Mutations in a minibinder modelled against adenylyl-sulfate kinase

A lysine at the end of the phosphate-binding loop is the landmark of this site on adenylyl-sulfate kinase from Pseudomonadota. The binder is a 67-residue minibinder with two helices joined by a long acidic loop. All structures and binding outcomes here are computed, not measured.

Target: MPSPILADLKSPQSSMSHVFWLTGLPAAGKTTLAKALEQRLKAVGRQALVLDGDELRRGLCADLGMSDADRRENIRRAGEVAALLQRSGLDVICAFVSPFNEDRQRVRQLFATGQFTEVHVSTSLQVCMQRDPKGLYARAQRGELHNLTGWDAPFEVPLAAEFSFDSHTMSTEHLLDALCERAVQAS

Starting binder: DNEKMRKDLEDIIDFLKAMLRNADNGDDDDGDYEDDDDDDDGKDNEDYREQLQFAIRFAEERLEELQ

Predicted complex (target, then binder):
Amino acid sequence: MPSPILADLKSPQSSMSHVFWLTGLPAAGKTTLAKALEQRLKAVGRQALVLDGDELRRGLCADLGMSDADRRENIRRAGEVAALLQRSGLDVICAFVSPFNEDRQRVRQLFATGQFTEVHVSTSLQVCMQRDPKGLYARAQRGELHNLTGWDAPFEVPLAAEFSFDSHTMSTEHLLDALCERAVQAS
Amino acid sequence: DNEKMRKDLEDIIDFLKAMLRNADNGDDDDGDYEDDDDDDDGKDNEDYREQLQFAIRFAEERLEELQ
Repeated sequence: MPSPILADLKSPQSSMSHVFWLTGLPAAGKTTLAKALEQRLKAVGRQALVLDGDELRRGLCADLGMSDADRRENIRRAGEVAALLQRSGLDVICAFVSPFNEDRQRVRQLFATGQFTEVHVSTSLQVCMQRDPKGLYARAQRGELHNLTGWDAPFEVPLAAEFSFDSHTMSTEHLLDALCERAVQAS
Repeated sequence: DNEKMRKDLEDIIDFLKAMLRNADNGDDDDGDYEDDDDDDDGKDNEDYREQLQFAIRFAEERLEELQ
């Protein structure tokens, strides 16, 4: 029989909220998907917040650059914030390049089974470079920017993402339905 | 239990308020950040600010309920 202490650890708040971790190359479409998912979750009555890596770098992570060590620390901080927000009762949608499998795995381990969904926004480097909405790839080609993920810094393809979504060739609607269903059924 | 939840909510409120203050700084940099993959749009920042404000109120109401 399960102990009373284990039953007490199953607080309703922690079992109702979900974390979505969107990983992929710069310009892959992570923020667009994150905003669409947030709107879909709100439409079904949930409270949701998008955590965007650029927003964190303007505050919590303003001391961090683009070295591998700084990328790892950025993800560590993002994961801990997401865990606190999730425990407070918010769905959290994290949009980070997050290039290293080990870091994504550490973040995943902060959450119970069924409370964390990883989405690989798998849009190819070639498409990301053609989009280049902030001019980052063009600046890297000119030597004006260094350590850009996918150009001169590595991106490790996720080993265990629950979903893969190519924003160039795939429609978001079926993915959004599936992501919302995971959050609703977990609650 | 309520003590741990109260502390967590206080930490989250502080964090969300800090994010809200930073959201109004705007783009004062060249955009070396690689995580945002949309064209900059001032309307997105206003929506984000409103979402942070709702999240803060949500957490504050939860904290008051622990009274």

The binder's first helix lies against target V81, L84 and L85, its loop runs past target D54 and K30, and its second helix covers target Q47 and L90. Each design is compared with the template, the best design so far, which is initially the starting binder.

The first design carries I12→L in the first helix, where the isoleucine rests against target L84 and L85. Provided leucine is present, the binder's grip is predicted to hold. It meets the same leucines, suggesting that branching matters little at this size.

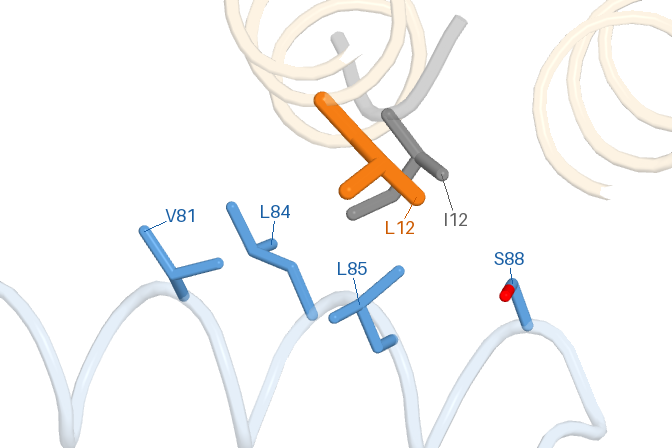
I12→L beside target V81, L84, L85 and S88, with the old side chain gray, the new one orange and target residues blue. Only one of the repeated predictions is pictured each time, with dashes for its possible hydrogen bonds; only those that persist from model to model count as bonds in the text.

D35→P removes a loop aspartate that forms a salt bridge with target R57 and hydrogen-bonds to D54 and V97, but also sits near the negative charge of D54. The variant is expected to bind just like the template. Proline finds no steady partner and the pose shifts, with binder I12 trading target L85 for V81. Relief from repulsion may offset the lost bonds.

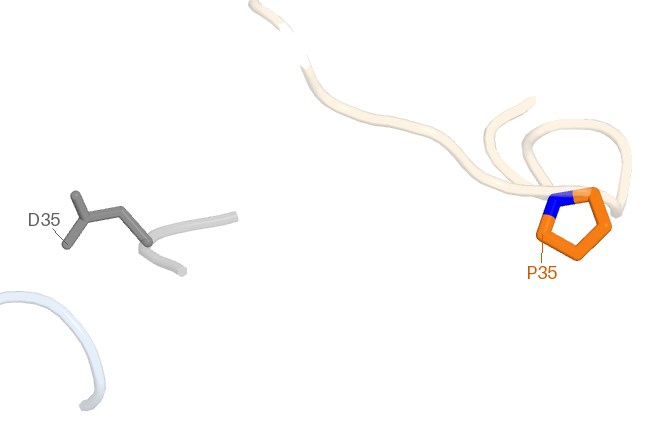
D35→P, with the old binder overlaid on the new pose and no target residue near enough to draw.

I12→N + E34→H alters both the helix contact with target L84 and L85 and a loop glutamate that pairs with target R71, hydrogen-bonds to T149 and lies against P26, M66 and V97. The computed result is weaker binding. No reliable pose emerges. A polar amide may suit the leucines poorly, and histidine lacks the charge that pairs with R71, but the effects cannot be separated.

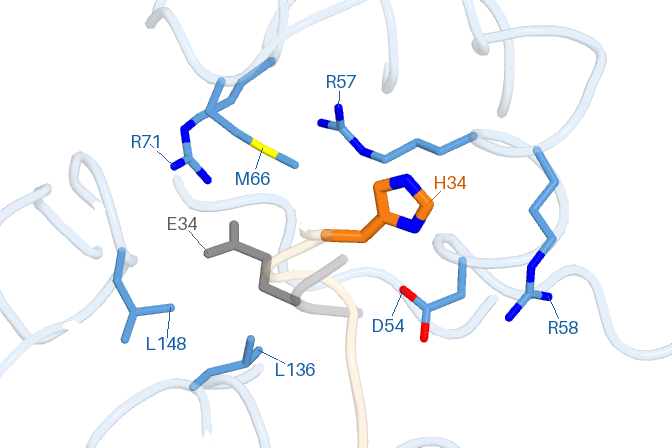
E34→H among target D54, R57, R58, M66, R71, L136 and L148.

D30→E lengthens a binder loop residue that only grazes target R139. The mutation leaves predicted affinity as it is. Glutamate makes no lasting contact, so the extra reach apparently finds no use.

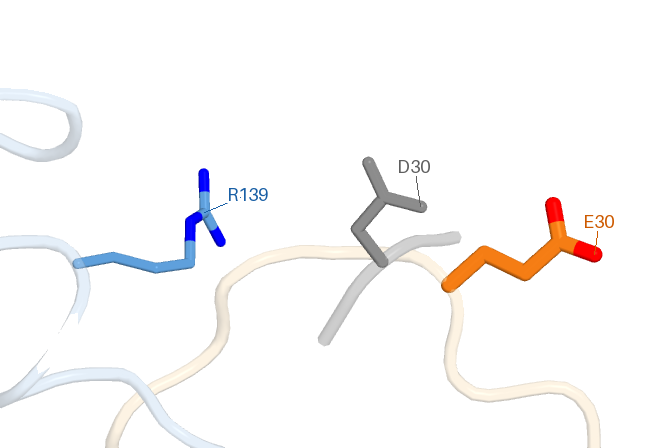
D30→E near target R139.

D38→N neutralizes a loop aspartate that touches target T31 and hydrogen-bonds to T32. Modelled binding resembles that of the template. Asparagine gives up both threonines and merely brushes target P133, which suggests that those contacts contribute little.

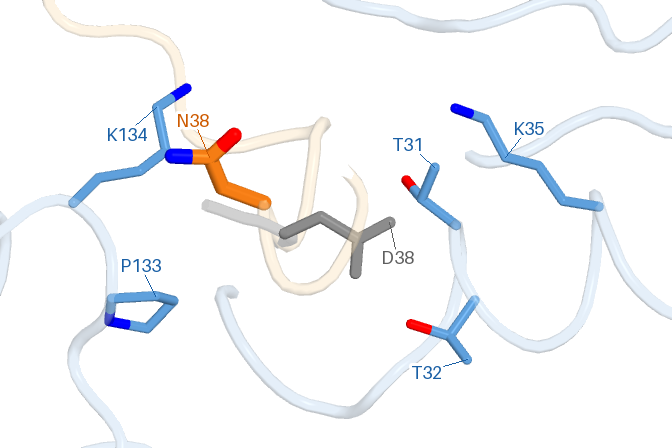
D38→N with target T31, T32, K35, P133 and K134.

D30→N removes the charge from the aspartate on the fringe of target R139. The predicted outcome is no change in binding. Like glutamate, asparagine has no steady partner, so neither length nor charge seems important here.

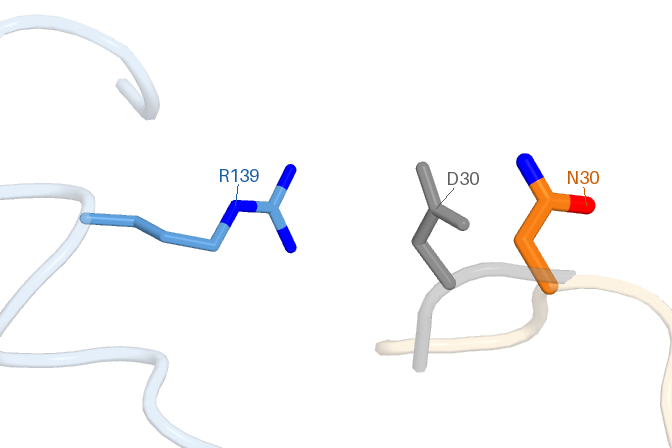
D30→N near target R139.

E34→M replaces the partner of target R71 and T149 with an uncharged, flexible side chain. With methionine present, the binder's hold is expected to stay about the same. The pose shifts, methionine settles against target D54, and neighboring binder Y33 loses target R57 and K134. The contacts do not explain why these losses are tolerated.

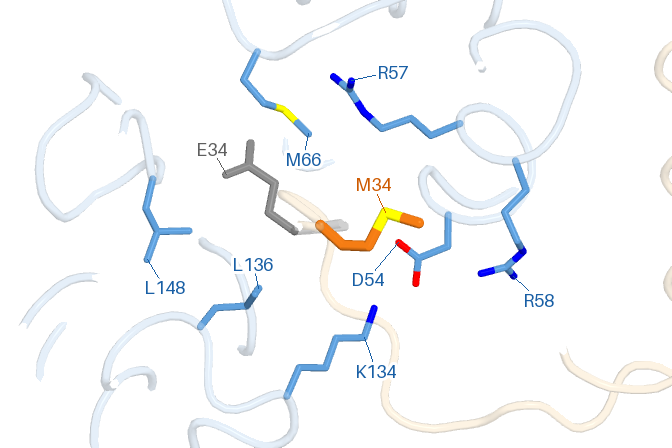
E34→M with target D54, R57, R58, M66, K134, L136 and L148.

Y33→K exchanges a loop tyrosine that lies against target D54 and R57 and bonds through its backbone to K134. This variant is predicted to bind about as tightly as the template. Lysine only skims target M66, and binder N22 loses target R58. The aromatic ring therefore appears dispensable.

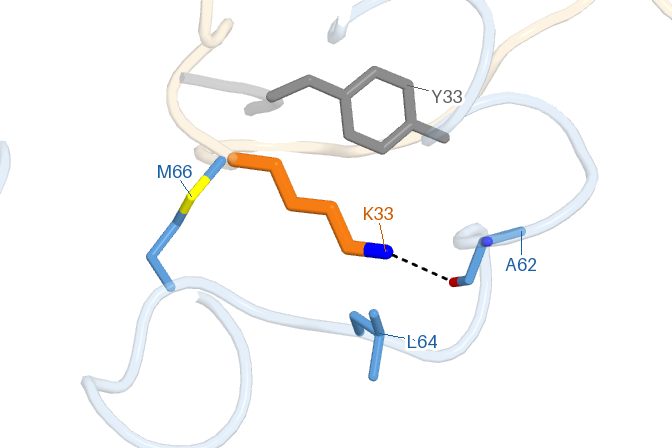
Y33→K near target A62, L64 and M66, with the old binder overlaid on the new pose.

A23→G + R62→H changes a first-helix alanine with no steady contact and a second-helix arginine that hydrogen-bonds to target Q13 and the backbone of S88. Computed binding is essentially unaltered. Glycine also lacks a partner, and histidine grazes target R87. As the pose shifts, binder D8 switches its salt bridge from target R87 to R76, so new contacts may compensate for old ones.

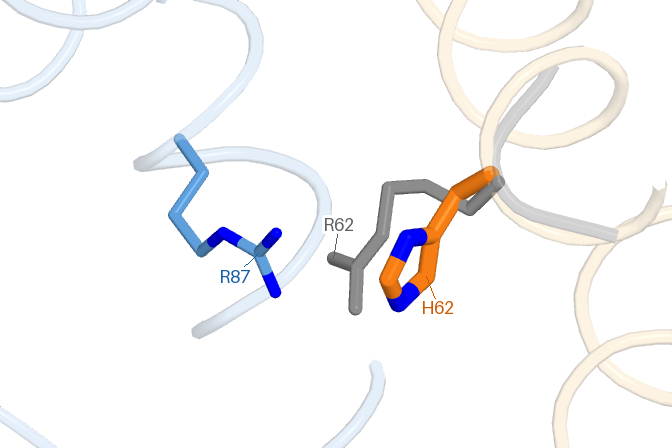
R62→H near target R87, with the old binder overlaid on the new pose.

D37→N + R62→H combines the same arginine replacement with loss of an aspartate that hydrogen-bonds to the target backbone from A28 to T31, where amides normally cradle phosphate. The pair leaves predicted affinity about level. Asparagine has no stable contact, histidine meets target L6, and the shifted pose brings binder L9 onto target L84. Even this well-connected aspartate seems replaceable when the binder can rearrange.

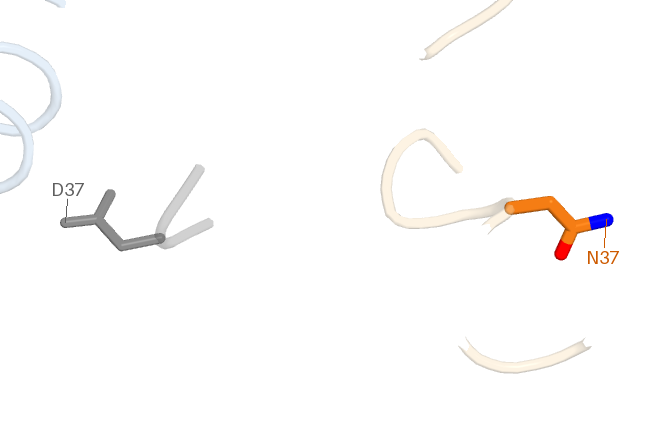
D37→N, with the old binder overlaid on the new pose and no target residue within drawing range.

D36→S replaces a loop aspartate that touches target D54 and bonds to it through the backbone, while lying close to the negative charges of both D52 and D54. Predicted binding surpasses that of the template. Serine keeps the backbone bond and the packing without the like charge, and binder D37 gains hydrogen bonds to target A27 and T31. Removing repulsion probably lets the loop seat better. This design becomes the template.

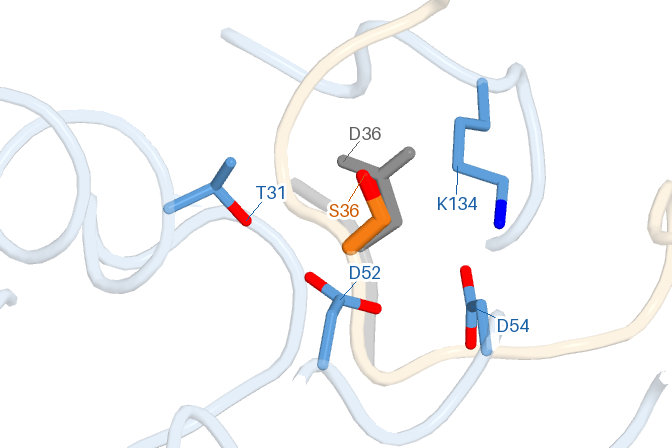
D36→S with target T31, D52, D54 and K134.

L9→F + F58→L enlarges a first-helix leucine touching target S88 and shrinks a second-helix phenylalanine lying on target Q47, G89 and L90. The modelled outcome is a decline in binding. No dependable pose is obtained. Crowding near S88 or reduced coverage of L90 could be responsible, but neither mutation is tested alone. The D36→S template stays.

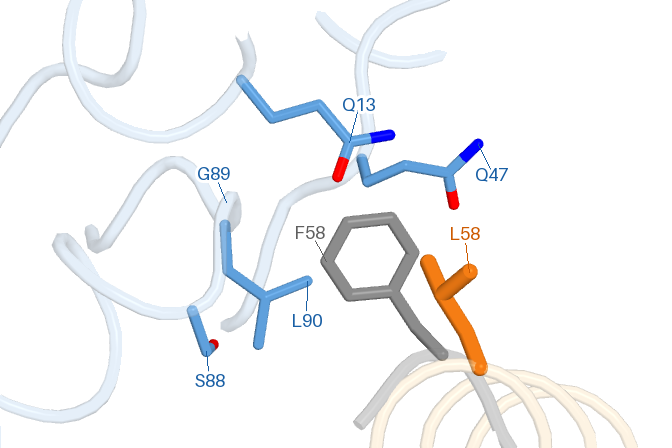
F58→L near target Q13, Q47, S88, G89 and L90, with the variant overlaid on the earlier pose.

D40→Q + A59→L changes a loop residue and a second-helix residue, neither in steady contact with the target. Provided both are present, the binder's hold is predicted to tighten. Glutamine remains unpartnered, while leucine reaches target S88 and L90. Added nonpolar packing is a plausible cause, although the loop's reduced charge may also contribute. Both mutations are carried into the new template.

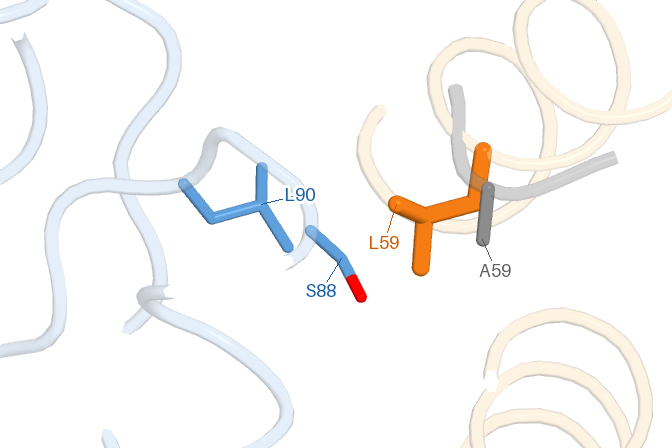
A59→L beside target S88 and L90.

I12→A cuts the side chain against target L84 and L85 down to a methyl group. The variant is predicted to bind far more tightly. Alanine retains L84, while binder D8 gains a backbone hydrogen bond to target S88, binder D11 meets target L84, and binder F15 reaches target L56. A small side chain probably lets the helix settle closer, which would also explain why leucine brings no gain. This design becomes the template.

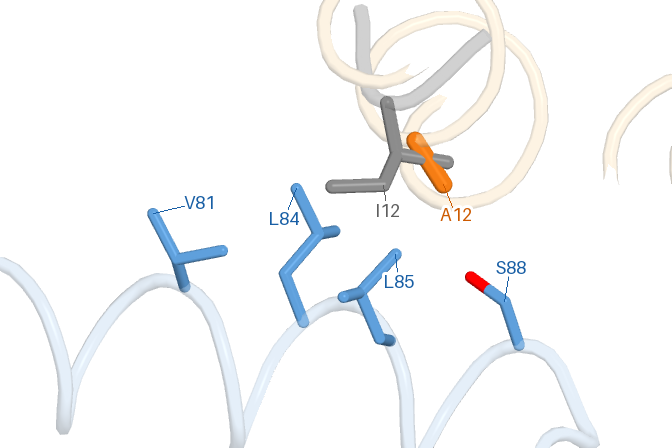
I12→A beside target V81, L84, L85 and S88.

N22→D adds a negative charge where the first helix lightly touches target R58 and G59. Computed binding is about unchanged. Aspartate only brushes these residues and L60, and forms no salt bridge, probably because it is too peripheral. The template is kept.

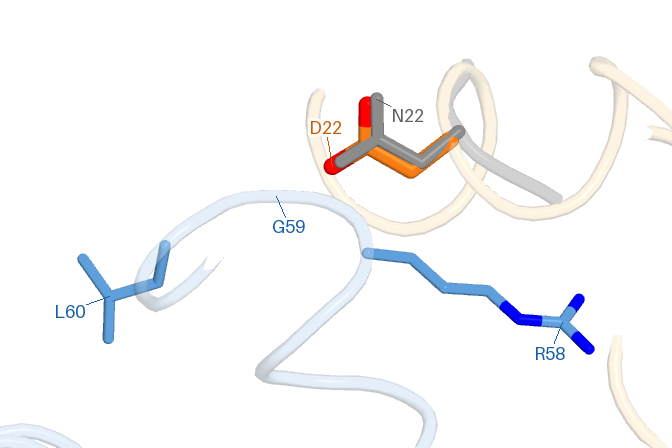
N22→D near target R58, G59 and L60.

The best design overall carries I12→A + D36→S + D40→Q + A59→L. Its predicted binding is far stronger than that of the starting binder, and its interface is modelled with confidence.

Final binder: DNEKMRKDLEDAIDFLKAMLRNADNGDDDDGDYEDSDDDQDGKDNEDYREQLQFAIRFLEERLEELQ

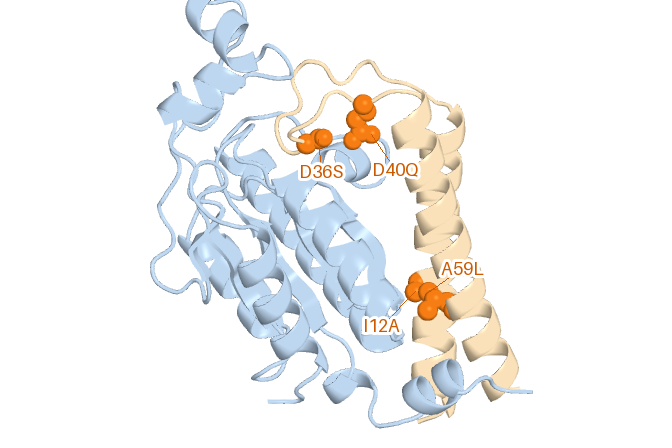
The final complex, with the target pale blue, the binder pale orange and side chains that differ from the start as orange spheres.

The predictions favor a first helix that fits closely against the target's nonpolar surface, with small alanine at binder position 12 facing target L84. Binder F15, L16 and M19 cover target L51, L56, V81 and L85, although they are never varied. On the second helix, the favored arrangement places nonpolar F58 and L59 against target L90.

In the loop, the predictions favor a small neutral residue at binder position 36, next to target D52 and D54. Binder E34, D35 and D37 pair with target R71, R57 and K30, respectively, yet each can be replaced in a shifted pose without a clear predicted cost. Binder positions 22, 30, 33 and 38 also tolerate the mutations tried. The models argue against bulk at position 12, negative charge at position 36, and the combinations I12→N + E34→H and L9→F + F58→L.